The target is 4a-hydroxytetrahydrobiopterin dehydratase from the yeast Malassezia. The site considered here combines two helical patches with an extended loop, and the binder is a nanobody of 121 residues.

The target sequence is: MTTQWADQNCVPCSKKAIRELGLQRLTPDETQTKLQQLEPGWTLMPQPQIGSATTMLPNALQKVYKFRNFATASEFASAIGKEADAQGHHPAILLEWGSVGVWWWSHALEGLHDNDFIMASRTDRLAASAPGLKA

The starting nanobody is: ELQLVESGGGLVQAGGSLTVSCAASGSTDSISKSGWSRQAPGKERELVAEINDLDIPNYADTVKGRFTISRDNAKNTLYLQMNSLKPEDTAMYYCAANTNDGPGIIKYDYWGQGTQVTVSG

All structures and effects on binding described here are computed, and none has been measured. Residues are numbered sequentially along each chain, without an antibody numbering scheme.

In the starting complex, the nanobody's CDR2 lies against target Lys15, Ile18, Arg19, Arg25 and the stretch from Ala108 to Glu110. CDR3 and framework Leu47 meet the target loop that carries Thr54, Thr55 and Met56. Salt bridges join binder Lys33 to target Glu110, and binder Asp53 and Asp101 to target Lys15. Each candidate is built on the best design so far, called the current lead, and is compared with it.

The first candidate carries I106T in CDR3, where isoleucine rests on target Thr55 and hydrogen-bonds to it through the backbone. In the prediction, the swap seems not to matter for binding, and it is set aside. Threonine touches target Ala53 and Leu57 and extends the backbone pairing to Thr54, gains that may only offset the loss of hydrophobic bulk.

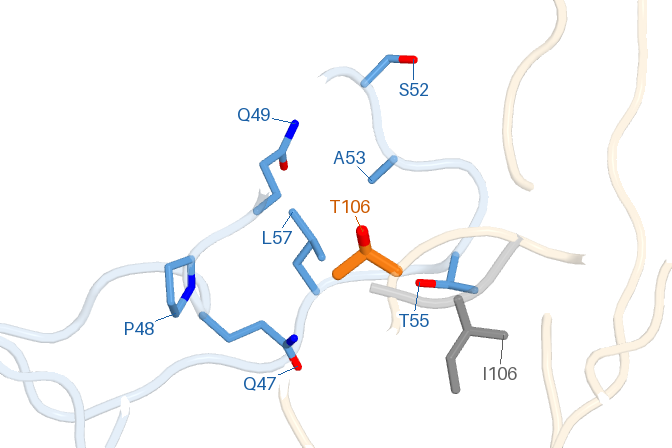
I106T is shown near target Ala53, Thr55 and Leu57, with the old side chain in gray, the new one in orange and target residues in blue. In every panel, a dashed line is a polar contact in that particular model; a bond that most other predictions lack is treated as absent in the text.

L54V shortens a CDR2 leucine that contacts target Lys15, Ile18, Arg19 and Ala108. The swap is predicted to favor complex formation, and this candidate becomes the current lead. Valine gives up target Ala108 but keeps the other partners, while binder Asn58 gains contact with target Met56 and binder Ile56 leaves target Arg25. A more compact side chain may let CDR2 settle better against the helix.

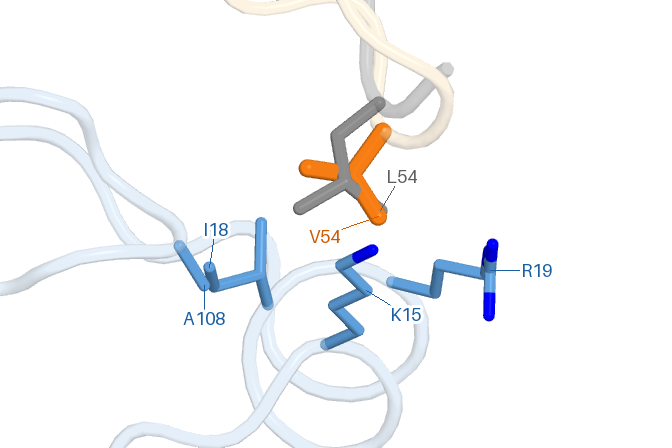
L54V is shown with target Lys15, Ile18, Arg19 and Ala108.

I105F places an aromatic ring in CDR3, where isoleucine leans on target Ile50. Its computed effect is to keep affinity about unchanged, so the lead stands. Phenylalanine only grazes that residue, which suggests that the larger ring finds no pocket to fill.

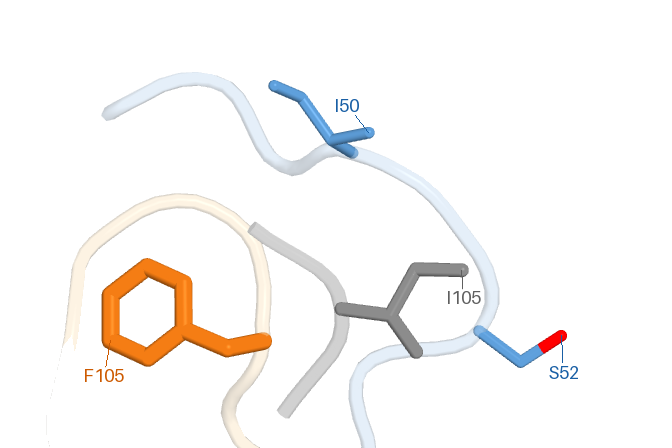
I105F is shown with target Ile50 and Ser52.

I106T is next tried alongside Val54, in a lead whose Ile106 pairs with the backbone of target Thr54 and lies against Thr55. The modelled complex appears as stable as the current lead, and the swap is not kept. Threonine again reaches target Ala53 and Leu57 and bonds to Thr55, but binder Glu50 and Asn58 lose packing against the same loop, perhaps cancelling the gain.

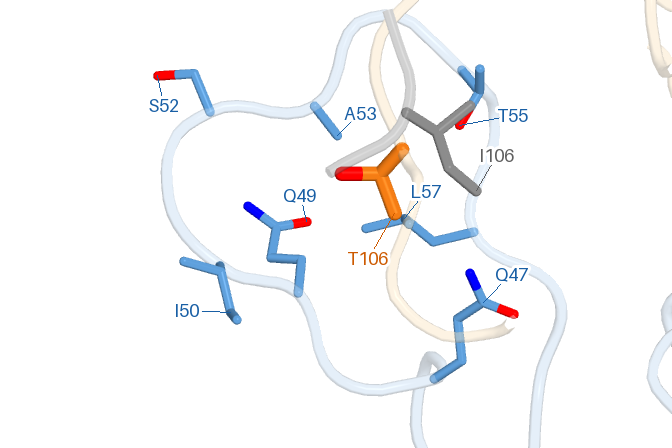
I106T is shown among target Ser52, Ala53, Thr55 and Leu57.

N52K replaces a CDR2 asparagine that hydrogen-bonds to the backbone of target Ala108 and both bonds to and packs against Glu110. The swap seems to hurt predicted binding severely and is dropped. No reliable pose emerges, so the new contacts are unknown. Although lysine could complement the glutamate's charge, it is probably too long to reproduce the close hydrogen bonds of asparagine.

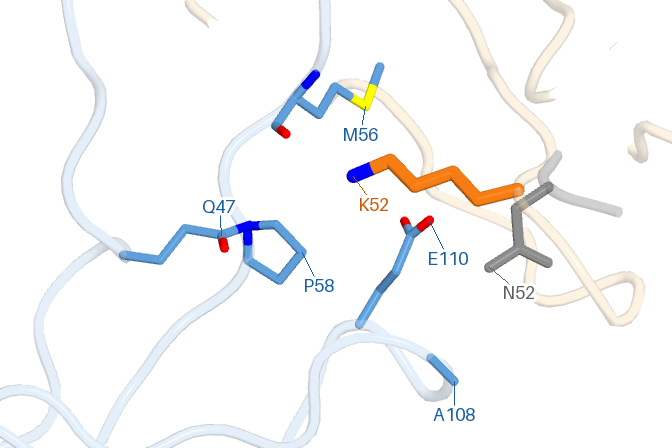
N52K is shown with the variant laid onto the earlier pose, near target Met56, Ala108 and Glu110.

N98R+I106T alters two CDR3 residues: Asn98, which has no lasting contact with the target, and Ile106, which meets target Thr54 and Thr55. The pair is expected to favor complex formation, and both swaps are carried forward. Arg98 hydrogen-bonds to the backbone of target Ala53, and Thr106 lies against target Ala53, Thr54 and Thr55. Binder Lys33 and Glu50 also exchange packing for hydrogen bonds along this loop. Because I106T alone is neutral in the same background, the long reach of arginine probably matters, either by itself or together with threonine.

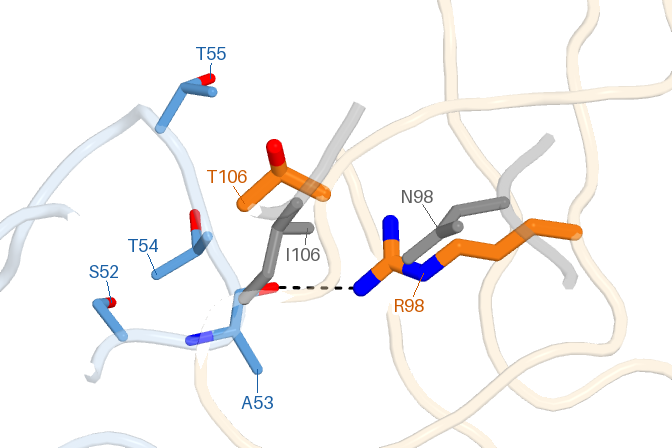
N98R+I106T is shown with target Ser52, Ala53, Thr54 and Thr55.

G102A adds a methyl group to a CDR3 glycine that just brushes target Ala53. The swap leaves predicted affinity much as it was and is not retained. Alanine finds no steady partner, and the contacts gained and lost by other binder residues appear to balance.

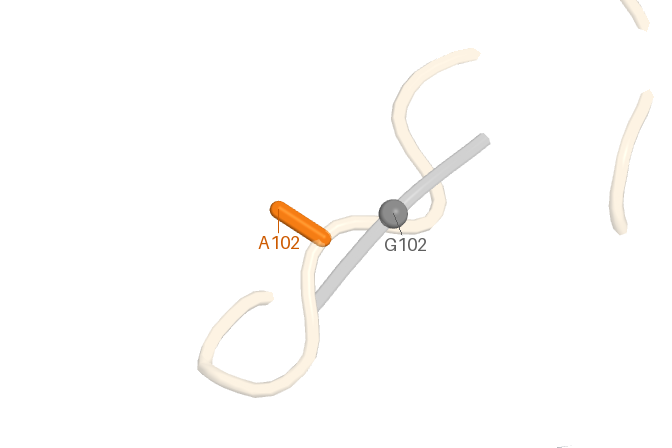
G102A is shown with no target residue close enough to be drawn.

P57I+G102R changes that same glycine together with a CDR2 proline whose backbone hydrogen-bonds to target Arg25. With both swaps, the modelled complex appears more stable than the current lead, which it replaces. Ile57 keeps the backbone bond, and Arg102 makes no persistent contact. The pose shifts, bringing binder Lys33 onto target Thr55 and binder Leu47 onto target Thr54 and Thr55. The benefit may come from this reseating, but it cannot be assigned to either swap.

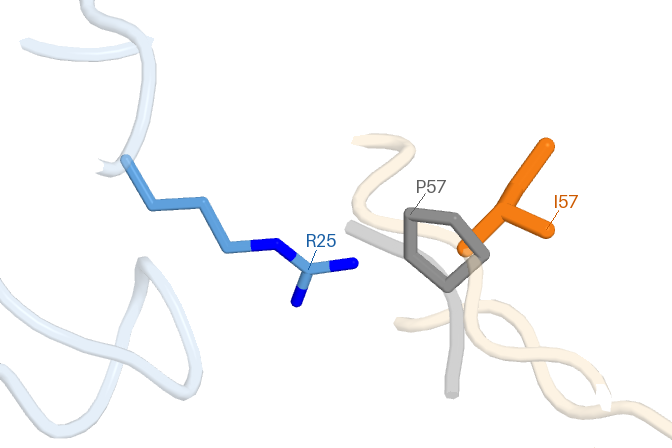
P57I is shown beside target Arg25.

N52H+I56K alters two CDR2 residues: the asparagine bonded to target Ala108 and Glu110, and an isoleucine lying on target Leu109 and Glu110. The pair seems to harm computed binding greatly and is discarded. The binder cannot be placed with confidence. A bulky ring at 52 or a charge in place of hydrophobic packing at 56 could each disturb this patch.

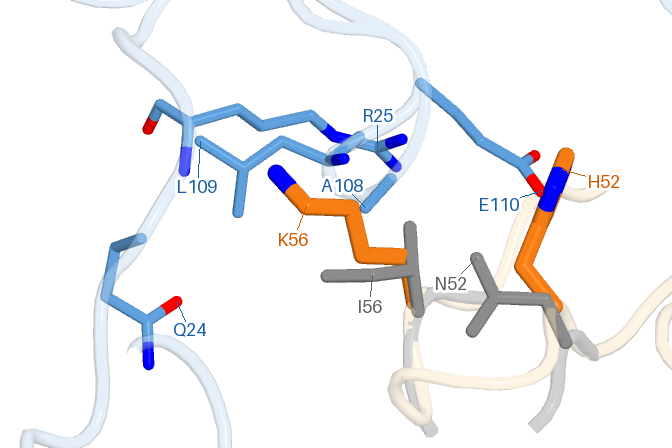
N52H+I56K is shown with the variant laid onto the earlier pose, near target Arg25, Ala108, Leu109 and Glu110.

K33H replaces the CDR1 lysine that rests on target Thr55 and forms a salt bridge with Glu110. The swap is predicted to disfavor complex formation strongly, so lysine stays. Histidine offers target Glu110 only a hydrogen bond, and binder Glu50 and Asn52 lose their bonds to the target backbone. Being shorter and mostly uncharged, histidine probably fails to buffer the repulsion between binder Glu50 and target Glu110, which lie close together.

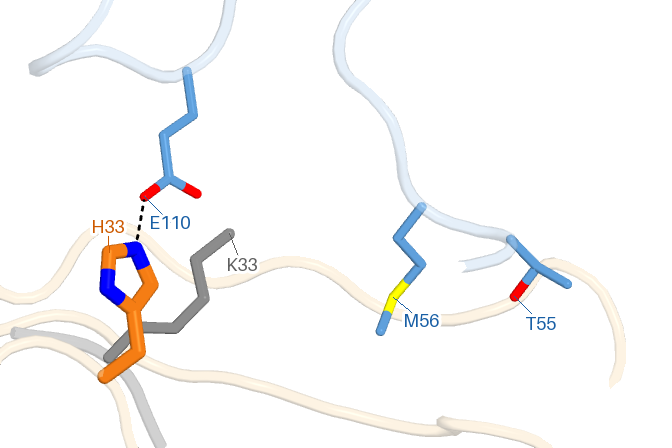
K33H is shown with target Thr55, Met56 and Glu110.

I105N puts a polar amide in place of a CDR3 isoleucine that, in this lead, only skims target Thr55. The swap raises predicted affinity and joins the current lead. Asparagine makes the same marginal contact, so the contacts do not explain the result. A polar group may simply suit a position so little engaged with the target.

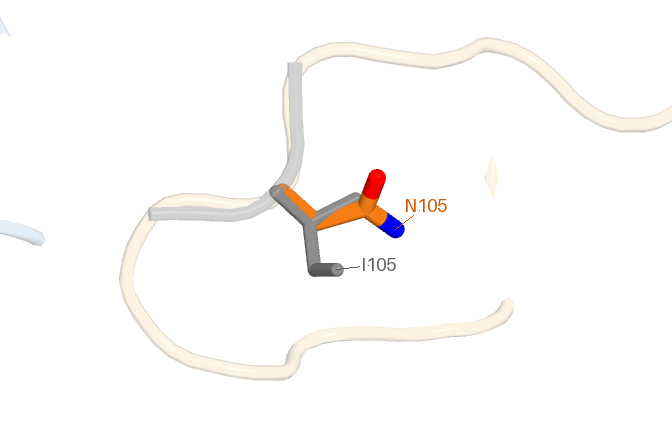
I105N is shown with no target residue near enough to be drawn.

G104T+Y108N changes two CDR3 residues. The glycine backbone hydrogen-bonds to target Gln47, while the tyrosine covers target Thr54 and Thr55 and bonds to Thr54 through its own backbone. The modelled complex appears far less stable than the current lead, and neither swap is kept. Both new residues lack steady contacts, and the salt bridge from binder Asp101 to target Lys15 disappears. Losing the ring, the flexibility of glycine or both may unseat CDR3.

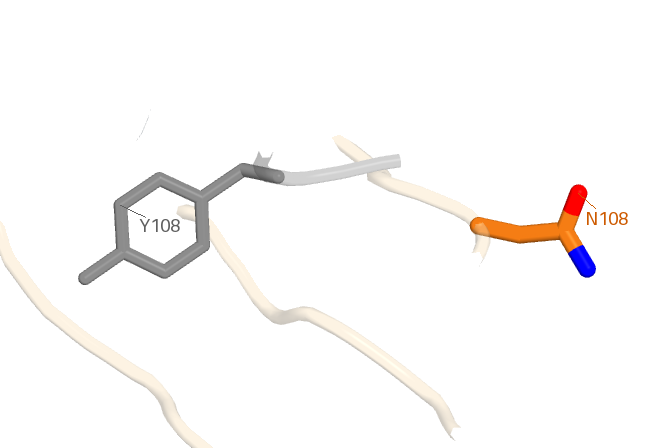
Y108N is shown with the old binder laid onto the new pose and no target residue close enough to be drawn.

Y59A+T106L removes a CDR2 ring that scarcely reaches target Met56, and enlarges the threonine that sits against target Ala53 and Leu57 while pairing with the backbone of Thr54 and Thr55. The pair seems to hurt predicted binding and is set aside. Leucine keeps these contacts and adds target Gln49, and Ala59 remains peripheral. However, binder Pro103, Gly104 and Lys107 lose hold of target His107, Gln47 and Ser52, respectively. Leucine may displace its neighbours, although a cost from the missing tyrosine cannot be excluded.

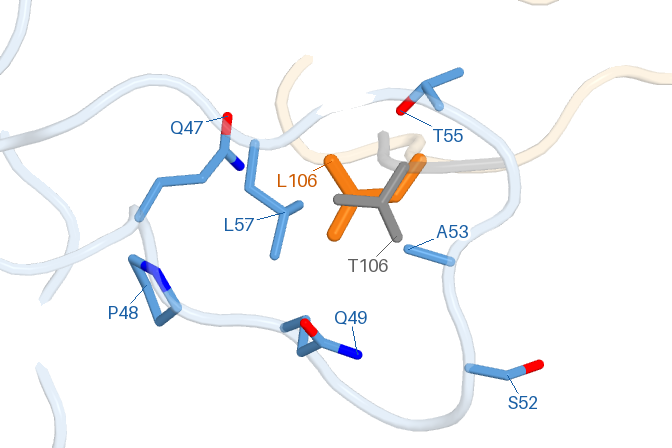
T106L is shown among target Gln49, Ala53, Thr55 and Leu57.

I56L+T106S trims the same threonine and reshapes the CDR2 isoleucine that touches target Leu109 and Glu110. The pair is expected to disfavor complex formation markedly, and the lead stands. Leu56 retains only target Leu109, and binder Asn52 loses its bond to target Ala108. Serine keeps the backbone pairing and bonds to target Gln49, but no longer reaches Leu57. Both swaps remove branching next to the backbone, which may support the local fit, though their effects cannot be separated.

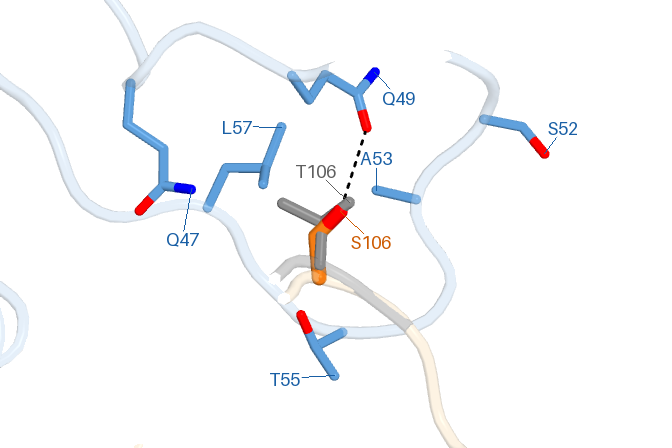
T106S is shown among target Gln49, Ala53, Thr55 and Leu57.

N52R+N105D introduces charges at the asparagine bonded to target Ala108 and Glu110 and at the one grazing target Thr55. The pair lowers computed affinity sharply and is dropped. There is no dependable pose from which to read contacts. The result resembles those of the other large residues at 52, but the aspartate may also contribute.

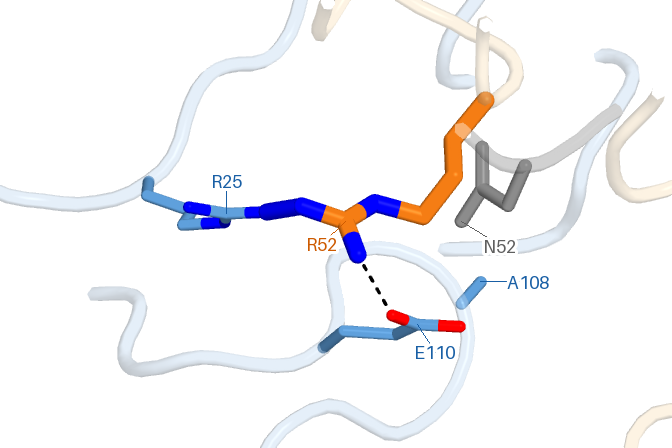
N52R is shown with target Arg25, Ala108 and Glu110.

I57P+T106I restores two starting residues, where binder Ile57 bonds through its backbone to target Arg25 and binder Thr106 pairs with target Thr54 and Thr55. The modelled complex appears much less stable than the current lead, which is retained. Proline keeps its bond, but Ile106 loses the backbone pairing and the contact with target Leu57, and binder Lys33, Ile56 and Pro103 all lose packing. Since isoleucine and threonine at 106 ranked alike earlier, the cost may reflect the proline, the altered surroundings of 106, or both.

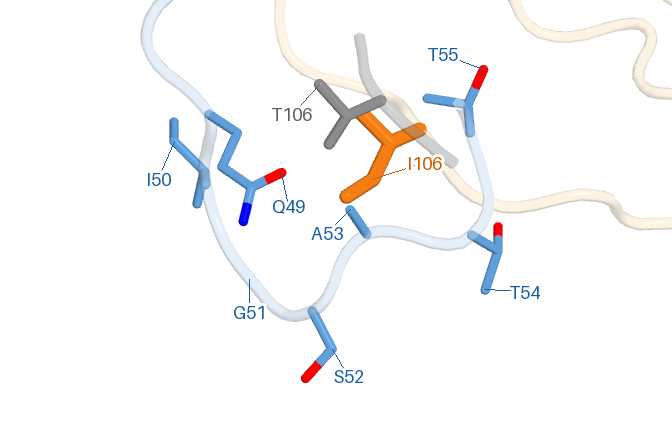
T106I is shown with target Ser52, Ala53, Thr54 and Thr55.

Y108F removes the hydroxyl from the CDR3 tyrosine that covers target Thr54 and Thr55. The swap seems to make no difference to predicted binding, and tyrosine stays. Phenylalanine preserves both the packing and the backbone hydrogen bond, which suggests that the hydroxyl is dispensable.

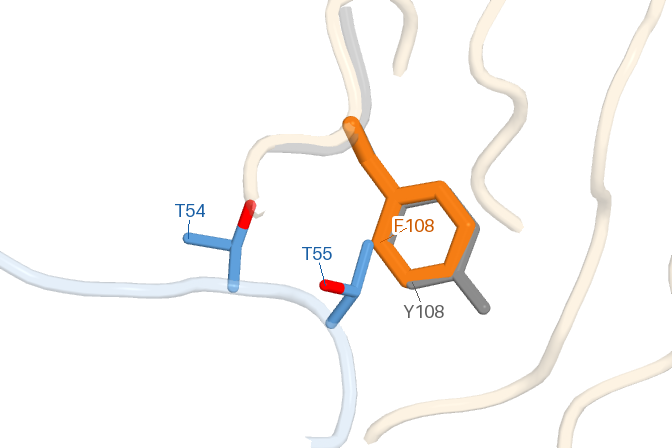
Y108F is shown with target Thr54 and Thr55.

Y108I puts a branched aliphatic side chain in place of that ring over target Thr54 and Thr55. The swap is predicted to disfavor complex formation strongly and is not kept. Isoleucine holds no steady contact, and binder Asp101 and Pro103 part from target Lys15 and His107. Taken with the phenylalanine and asparagine variants, this suggests that CDR3 needs a broad aromatic face here and that hydrophobicity alone is insufficient.

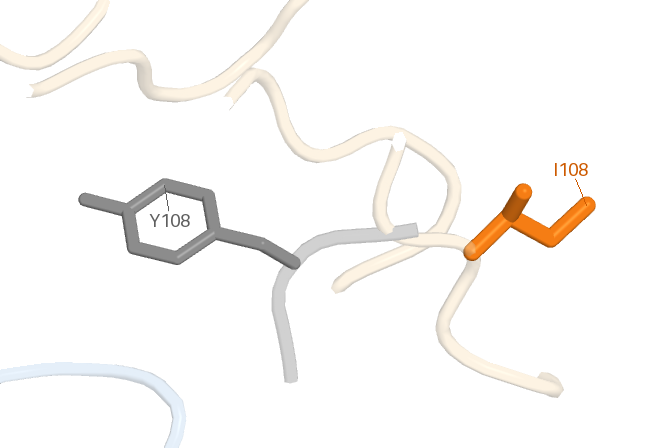
Y108I is shown with the old binder laid onto the new pose and no target residue near enough to be drawn.

The best design overall carries L54V+P57I+N98R+G102R+I105N+I106T. It is predicted to bind far better than the starting nanobody, and its interface is modelled with confidence.

Its sequence is: ELQLVESGGGLVQAGGSLTVSCAASGSTDSISKSGWSRQAPGKERELVAEINDVDIINYADTVKGRFTISRDNAKNTLYLQMNSLKPEDTAMYYCAARTNDRPGNTKYDYWGQGTQVTVSG

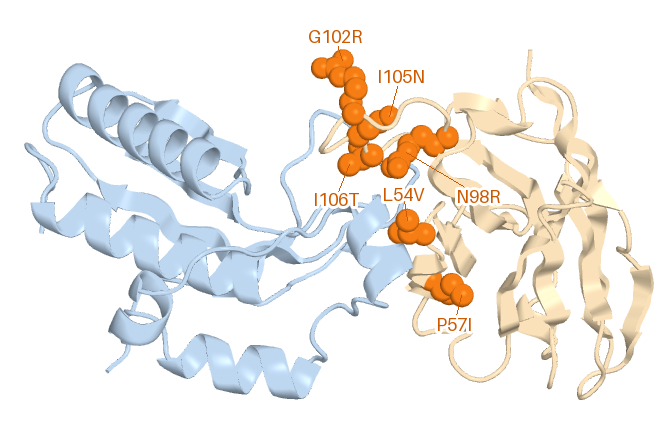
The whole final complex is shown with the target in pale blue, the binder in pale orange and the side chains that differ from the start as orange spheres.

The predictions favor a binder that meets target Glu110 with a positively charged lysine at 33 and a small, hydrogen-bonding asparagine at 52, flanked by binder Ile56 and Asn58. On the helix bearing target Lys15, they prefer valine to leucine at binder position 54, with binder Asp53 and Asp101 supplying salt bridges. Along the target loop around Thr54 and Thr55, they favor an aromatic ring at binder position 108 and, in the final setting, a threonine at 106 whose backbone pairs with the loop. Arg98, Ile57 and Arg102 in the binder are supported only as members of paired swaps, whereas Asn105 is favored on its own despite minimal contact.

The changes to avoid are larger residues at 52, loss of the charge at 33 and loss of the ring at 108. Replacing binder Ile56 or Thr106 also warrants caution, since every pair that does so lowers predicted affinity.